The target was the co-chaperonin GroES from the Parcubacteria group.

Target sequence: MNLKPLNDNVLIKPQAREEATKSGIVLPSSTQNEGPQKGQVLAVGEGRLLENGSRAPLAVSVGDQVMYKKSYSAEELELDEGKCVLVGESDILGIIK

Starting antibody Fv, numbered sequentially along each chain: VH: EVQLQESGPGLVKPSETLSLTCTVSGDSIGVYYYNWIRQPPGRALEWMGYILLGVITRYSLSLRSRITISRDTSKNQYSLRLSSVTAADTAMYYCALARKEDTFLTYWGQGTTVTVSS VL: DIVLTQSPSSLSASVGDRVTITCRASESLDRYGHNVLHWFQQKPGKAPKLLIYLASNLQSGVPSRFSGSGSGTDFTLTISSLQPEDFATYYCQQKKDSRWTFGQGTKLEIK

Co-folded model of the target and the binder:
């Protein structure tokens, strides 16, 4: 089963946060104030529909590694692939090579 | 602009299933939470649930065992089914939309009254 | 579910009065730096109308006498100079997580 995002929505599989090392302090946080996160694009919409009926294409593709941020409108989902997040393209900060 | 209209039977017998349809017109290009909200006579608004992207559903905890919301994108419609109704389900029923990116209910239908009576 | 408690449940006021209505949430409504709390107006026999979104933002077409404030768990809707058309019931509503809830409402009546 694959969820098909619409318009300029993008489905992302978050990369697990780094676990604490032997002496590390970095722990996954339950707070919603986390900064930008990494993830892999699982699916993309067809692009934002413009008033003239054409589509503005997305800059990201399935398989891309991206840096993104969550906003108050991010939709967190539990899919067959595990935990995923649905965000708008505007929340994607860049593609990681 | 986006316009919503509820339709369905105004009278339902106890223990049967309440079934309503919301017809959406005027704008089909957005991605929305497609919601149902109800209001018993003289009482507060009660969020019942939504559907997003035709497959993602969320329901209020009090109703989740009895409610189904589904969407037919081919007809610009979505529906509510509420099983095993009682007199407590007598209410005005509204459909309402929130854009996915906004999460606040911007567009509302006029509402339709459903009475549960034997 | 997050419980929203409004105060008062009803009040009477005159045209020209300044009115405040409060909404208290059972937990913080902050999500990624925004308070996910919205205010609606409902007149008898009509569907609710959005007034304020994300605690303090005025919806397009809503008169500037309406304003919202607050953060975390405590929020206020203010009408700076009450008009005849403002007599209605007001609801706060949240969608911090996956489920939406409404406050029980505040009925504003003419004195």

All the structures and binding outcomes that follow were computed, and none was measured.

## Mutant 1

Heavy-chain Leu53Asp + Ile56Met with light-chain Arg31Tyr ranked far below the starting design, our first parent sequence. In the parent, heavy-chain Leu53 lay against target Leu3 and Leu6, and heavy-chain Ile56 against target Leu3 and Leu77. Light-chain Arg31 hydrogen-bonded to the target backbone at Tyr72 and Ala74. The mutant could not be placed reliably, so we could only suspect that a charge among leucines, or the loss of those bonds, was costly.

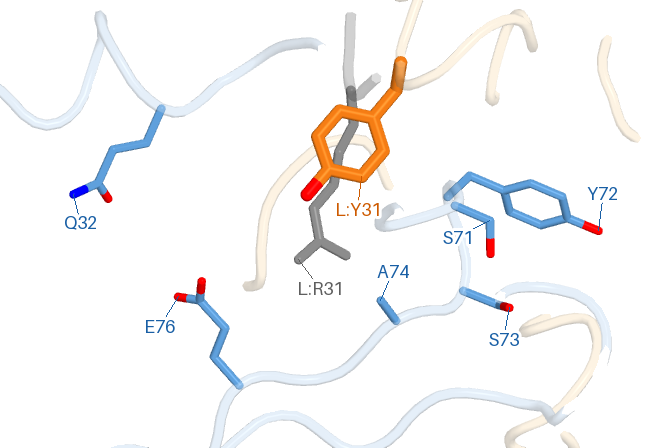
Light-chain Arg31Tyr near target Tyr72, Ala74 and Glu76, with the old side chain gray, the new one orange and target residues blue. In every panel, a dashed line is a polar contact in that particular model; the description keeps to bonds found in a majority of the models.

## Mutant 2

Heavy-chain Leu53Trp + Ile56Leu was predicted to impair binding severely. Both replacements kept hydrophobic side chains opposite the target's leucines, so greasiness alone was apparently not enough. Tryptophan may have been too bulky, but no dependable structure emerged to show it.

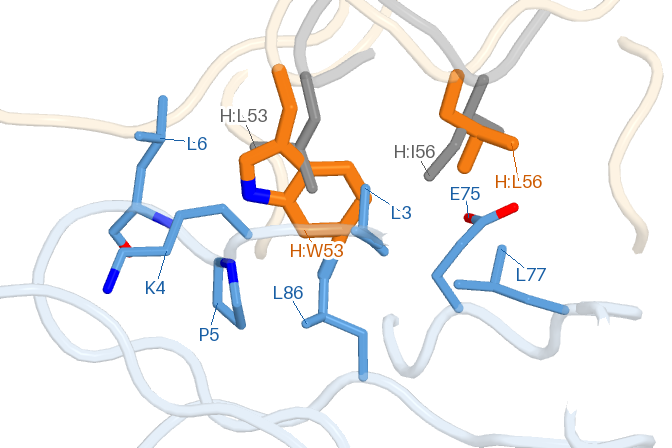
Heavy-chain Leu53Trp + Ile56Leu beside target Leu3, Leu6 and Leu77.

## Mutant 3

Heavy-chain Tyr33Leu + Arg58Asn was predicted to be tolerated, ranking about level with the parent sequence, which was retained. The tyrosine had packed against and hydrogen-bonded to target Glu75, and the arginine had formed a salt bridge with it. Their successors hardly reached it, and three hydrogen bonds elsewhere disappeared. Why so little cost? Perhaps the glutamate's other partners, heavy-chain Tyr50 and light-chain Lys95, were sufficient.

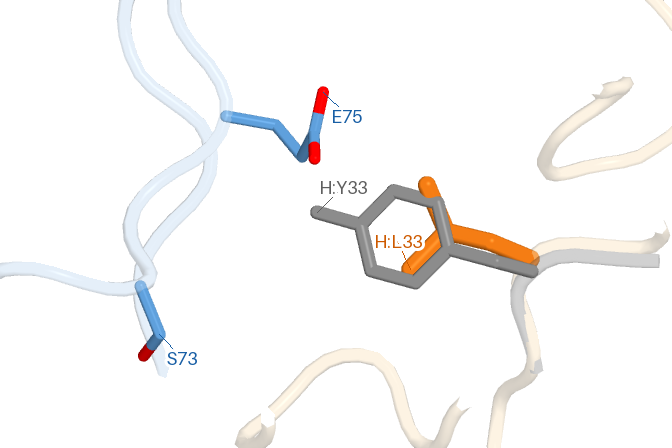
Heavy-chain Tyr33Leu with target Ser73 and Glu75.

## Mutant 4

Heavy-chain Tyr33Phe + Glu101Asp with light-chain Lys95Arg ranked higher and became the parent sequence. At target Glu75, the phenylalanine gave up a hydrogen bond but kept the packing, while the arginine preserved the salt bridge. The backbone hydrogen bond from heavy-chain position 101 moved from target Tyr72 to Ser73, although the aspartate sat near the like charge of target Asp8.

Elsewhere, heavy-chain Phe104 settled against target Tyr72, and light-chain Tyr32 gained a hydrogen bond to target Lys70. The loops may have fitted better overall, but no single replacement could be credited.

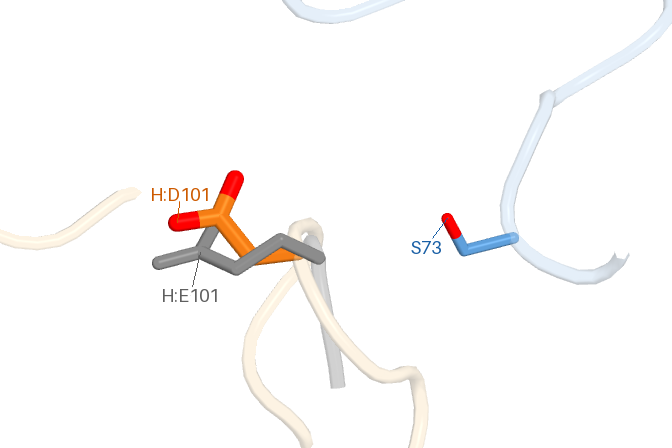
Heavy-chain Glu101Asp next to target Ser73.

## Mutant 5

Heavy-chain Phe33Asp with light-chain Leu54Phe was predicted to be very damaging. The original phenylalanine had rested on target Glu75, and the leucine on target Tyr72. An aspartate facing a glutamate would invite repulsion, though the modelled complex was too uncertain to confirm that explanation.

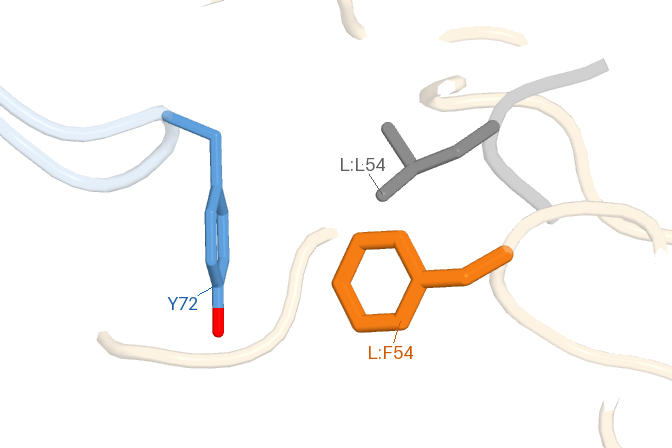
Light-chain Leu54Phe beside target Tyr72.

## Mutant 6

With heavy-chain Ile29Leu + Lys100Gln, the design ranked much worse. The leucine reproduced the isoleucine's backbone hydrogen bond to target Asn7 and its packing against target Leu49. The lysine, however, had hydrogen-bonded to the target backbone at Ser73 and Leu86 and lain along Leu86, whereas glutamine only grazed target Asn9 and Ser73. Losing lysine's long reach and charged tip seemed the likelier cause.

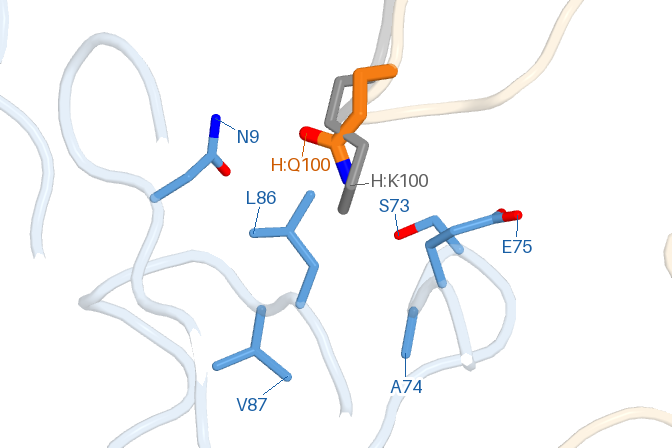
Heavy-chain Lys100Gln among target Asn9, Ser73 and Leu86.

## Mutant 7

A large loss of binding was predicted for heavy-chain Gly30Gln + Leu53Tyr. Glutamine, like glycine, scarcely met target Asn7. The tyrosine kept contact with target Leu3 and Leu6 and added Pro5 and Leu86. But heavy-chain Lys100 lost its bond to the target Leu86 backbone, and heavy-chain Val31 came away from target Asn7. The larger ring may have gained its contacts at its neighbours' expense.

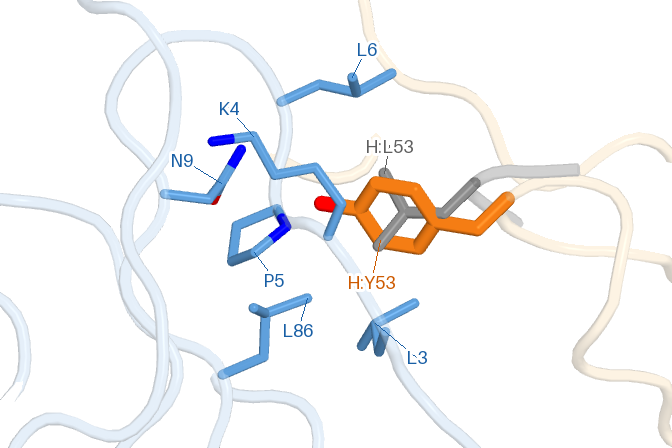
Heavy-chain Leu53Tyr with target Leu3, Pro5, Leu6 and Leu86.

## Mutant 8

Heavy-chain Leu52Glu + Lys100Val ranked far lower than the parent sequence. Where leucine had touched target Glu75, there was now a second negative charge, and the short, nonpolar valine could not supply lysine's hydrogen bonds. Heavy-chain Tyr50 also lost its bond to target Glu75. Either replacement could have hurt, and a new salt bridge from light-chain Arg31 to target Glu76 did not make up the difference.

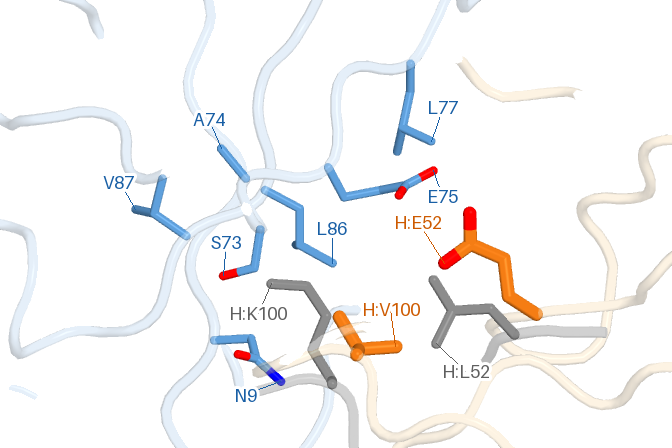
Heavy-chain Leu52Glu + Lys100Val near target Ser73, Glu75 and Leu86.

## Mutant 9

Heavy-chain Val31Phe with light-chain His34Trp was predicted to improve binding, and both were carried forward. The valine had touched target Leu6 and Asn7, while phenylalanine spanned Leu6, Asn9 and Leu86. Tryptophan kept histidine's contact with target Tyr72 and extended to Ser71.

Around them, heavy-chain Lys100 gained a hydrogen bond to target Asn9, and light-chain Arg31 and Tyr32 made new contacts with target Glu76. The larger rings plausibly filled available space, although their contributions could not be separated.

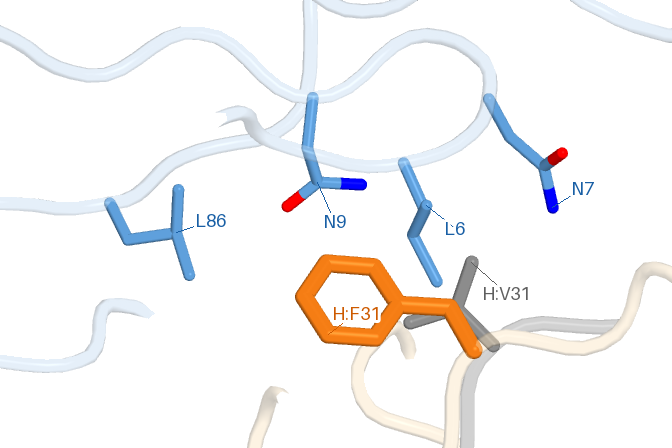
Heavy-chain Val31Phe with target Leu6, Asn7, Asn9 and Leu86.

## Mutant 10

Heavy-chain Ile29Pro + Phe31Tyr + Tyr50Arg ranked far worse than its parent sequence. Proline, which lacks a backbone NH, lost the hydrogen bond to target Asn7 and the contact with Leu49. The new tyrosine no longer packed against target Leu86, and heavy-chain Lys100 lost its bonds to target Asn9 and Leu86. The arginine did turn a hydrogen bond with target Glu75 into a salt bridge, but the losses apparently outweighed it.

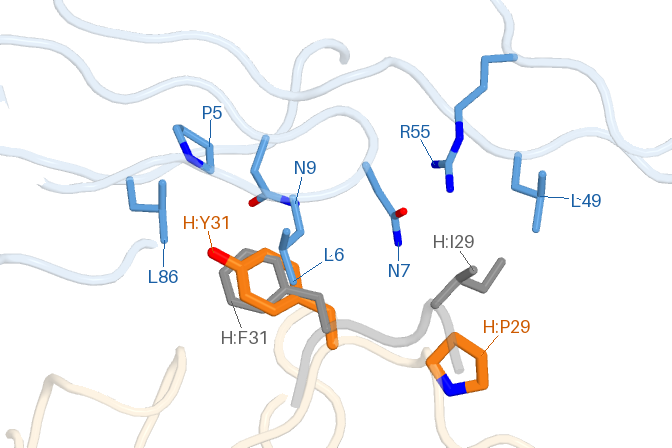
Heavy-chain Ile29Pro + Phe31Tyr near target Leu6, Asn7, Leu49 and Leu86.

## Mutant 11

Heavy-chain Phe33Arg with light-chain Arg95Lys was predicted to impair binding greatly. The new arginine formed a salt bridge with target Glu75, as did heavy-chain Arg58, and also bonded to the target Ser73 backbone. Meanwhile, light-chain position 95 lost its own bridge to that glutamate, and heavy-chain Phe31 left target Leu6 and Leu86. Extra charge pairing seemed a poor exchange for that hydrophobic packing.

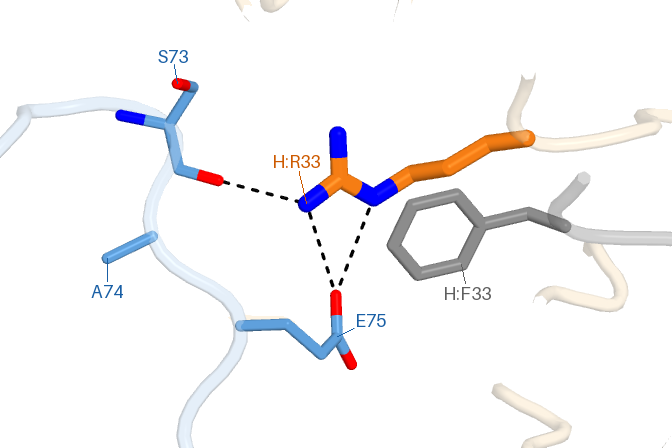
Heavy-chain Phe33Arg beside target Ser73, Ala74 and Glu75.

## Mutant 12

Heavy-chain Phe31Tyr + Leu52Ile + Leu53Gly ranked much lower. This time the tyrosine kept all of phenylalanine's packing partners, and the isoleucine gave up only a marginal contact with target Glu75. Glycine, though, had no side chain to cover target Leu3 and Leu6, which was probably the main loss. Hydrogen bonds from heavy-chain Tyr50 to target Glu75 and from heavy-chain Lys100 to target Asn9 also vanished.

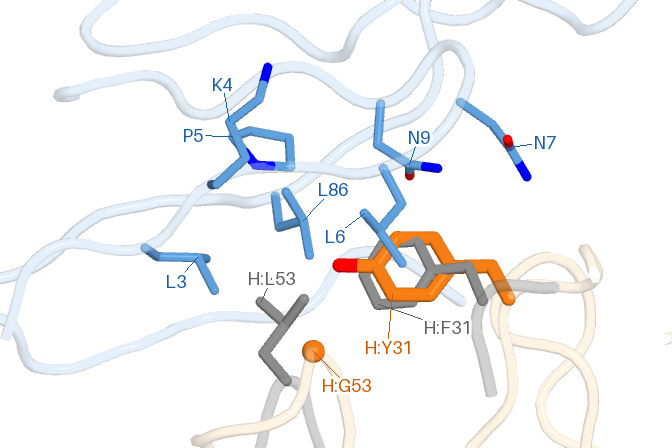
Heavy-chain Phe31Tyr + Leu53Gly with target Leu3, Leu6, Asn9 and Leu86.

## Mutant 13

Heavy-chain Phe33Trp with light-chain Leu54Tyr was predicted to be highly damaging. Each enlarged a side chain already in contact with the target, at Glu75 and Tyr72 respectively. Crowding was a reasonable guess, but there was no trustworthy arrangement of the complex to inspect.

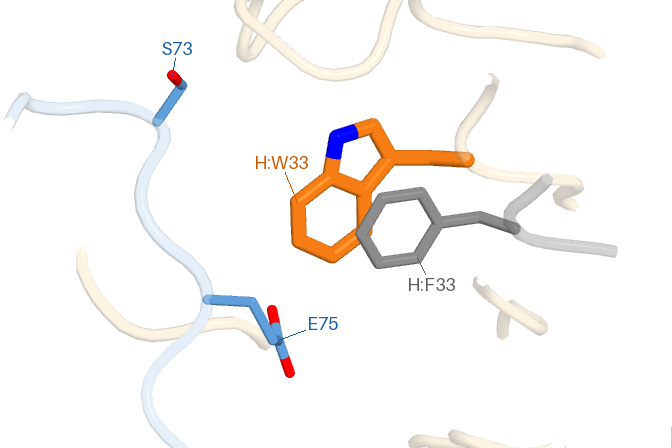
Heavy-chain Phe33Trp near target Ser73 and Glu75.

## Mutant 14

Heavy-chain Ile29Ser with light-chain Trp100Ile was predicted to be advantageous and became the parent sequence. Serine only brushed target Asn7 and Leu49, and light-chain position 100 had no consistent target contact before or after, so the direct contacts did not explain the gain.

The effect may have been indirect. Heavy-chain Arg58 gained a salt bridge to target Glu75 and a bond to the Glu76 backbone. Light-chain Tyr32 moved its packing from target Glu76 to Gln32, while light-chain Arg31 lost its bridge to target Glu76.

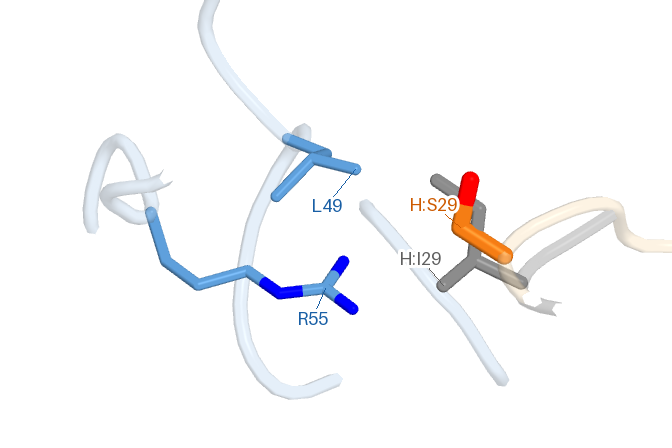
Heavy-chain Ile29Ser with target Leu49 and Arg55.

## Mutant 15

Heavy-chain Gly30Pro + Phe104Ser ranked far below the parent sequence. The glycine had made only glancing contact with target Leu6 and Asn7, but proline could have strained its loop. Serine removed a ring that had rested against target Tyr72. With no reliable placement of the mutant, both explanations remained tentative.

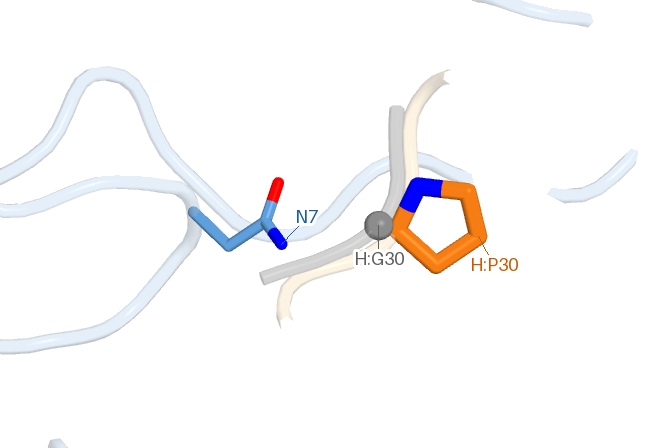
Heavy-chain Gly30Pro beside target Asn7.

## What the predictions favored

The best design was mutant 14, which ranked far higher than the start. It carried heavy-chain Ile29Ser + Val31Phe + Tyr33Phe + Glu101Asp and light-chain His34Trp + Lys95Arg + Trp100Ile, and its interface was predicted with confidence.

Its sequence: VH: EVQLQESGPGLVKPSETLSLTCTVSGDSSGFYFYNWIRQPPGRALEWMGYILLGVITRYSLSLRSRITISRDTSKNQYSLRLSSVTAADTAMYYCALARKDDTFLTYWGQGTTVTVSS VL: DIVLTQSPSSLSASVGDRVTITCRASESLDRYGWNVLHWFQQKPGKAPKLLIYLASNLQSGVPSRFSGSGSGTDFTLTISSLQPEDFATYYCQQRKDSRITFGQGTKLEIK

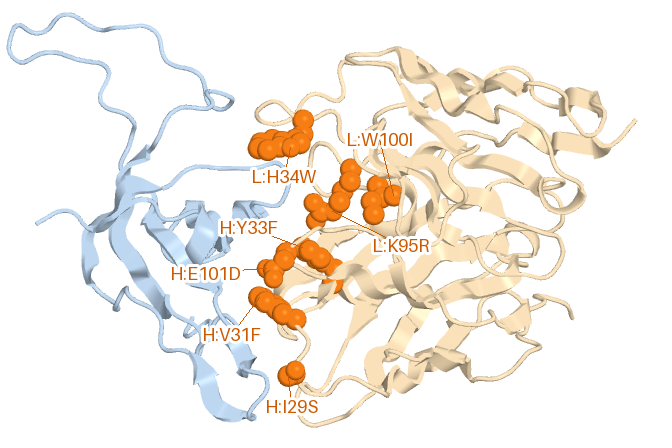
The whole final complex, with the target pale blue, the binder pale orange and the side chains that differ from the start as orange spheres.

So what did this target want? At its hydrophobic patch of Leu3, Leu6 and Leu86, the predictions favored phenylalanine at heavy-chain position 31 and leucine at 53. Beside them they favored heavy-chain Lys100, long enough to hydrogen-bond to target Asn9 and the backbone of Ser73 and Leu86.

Around target Tyr72, they favored an enclosure of aromatic and aliphatic side chains: heavy-chain Phe104 and light-chain Trp34 and Leu54. Light-chain Arg31 bonded to the nearby target backbone, and light-chain Tyr32 covered the adjoining surface. Target Glu75 was met by positive charges from heavy-chain Arg58 and light-chain Arg95, hydrogen bonds from heavy-chain Tyr50 and light-chain Ser98, and the ring of heavy-chain Phe33. That network had some slack, since the starting design tolerated leucine and asparagine at heavy-chain positions 33 and 58.

Because replacements always came in groups, the warnings were inferences. The predictions disfavored acids facing the target's leucines or Glu75, a shorter side chain in place of heavy-chain Lys100, and glycine or a large ring at heavy-chain position 53. Mutants with rings at light-chain position 54 or proline at heavy-chain positions 29 or 30 also fared poorly, as did those that gained a salt bridge while losing the packing and hydrogen bonds around target Leu86.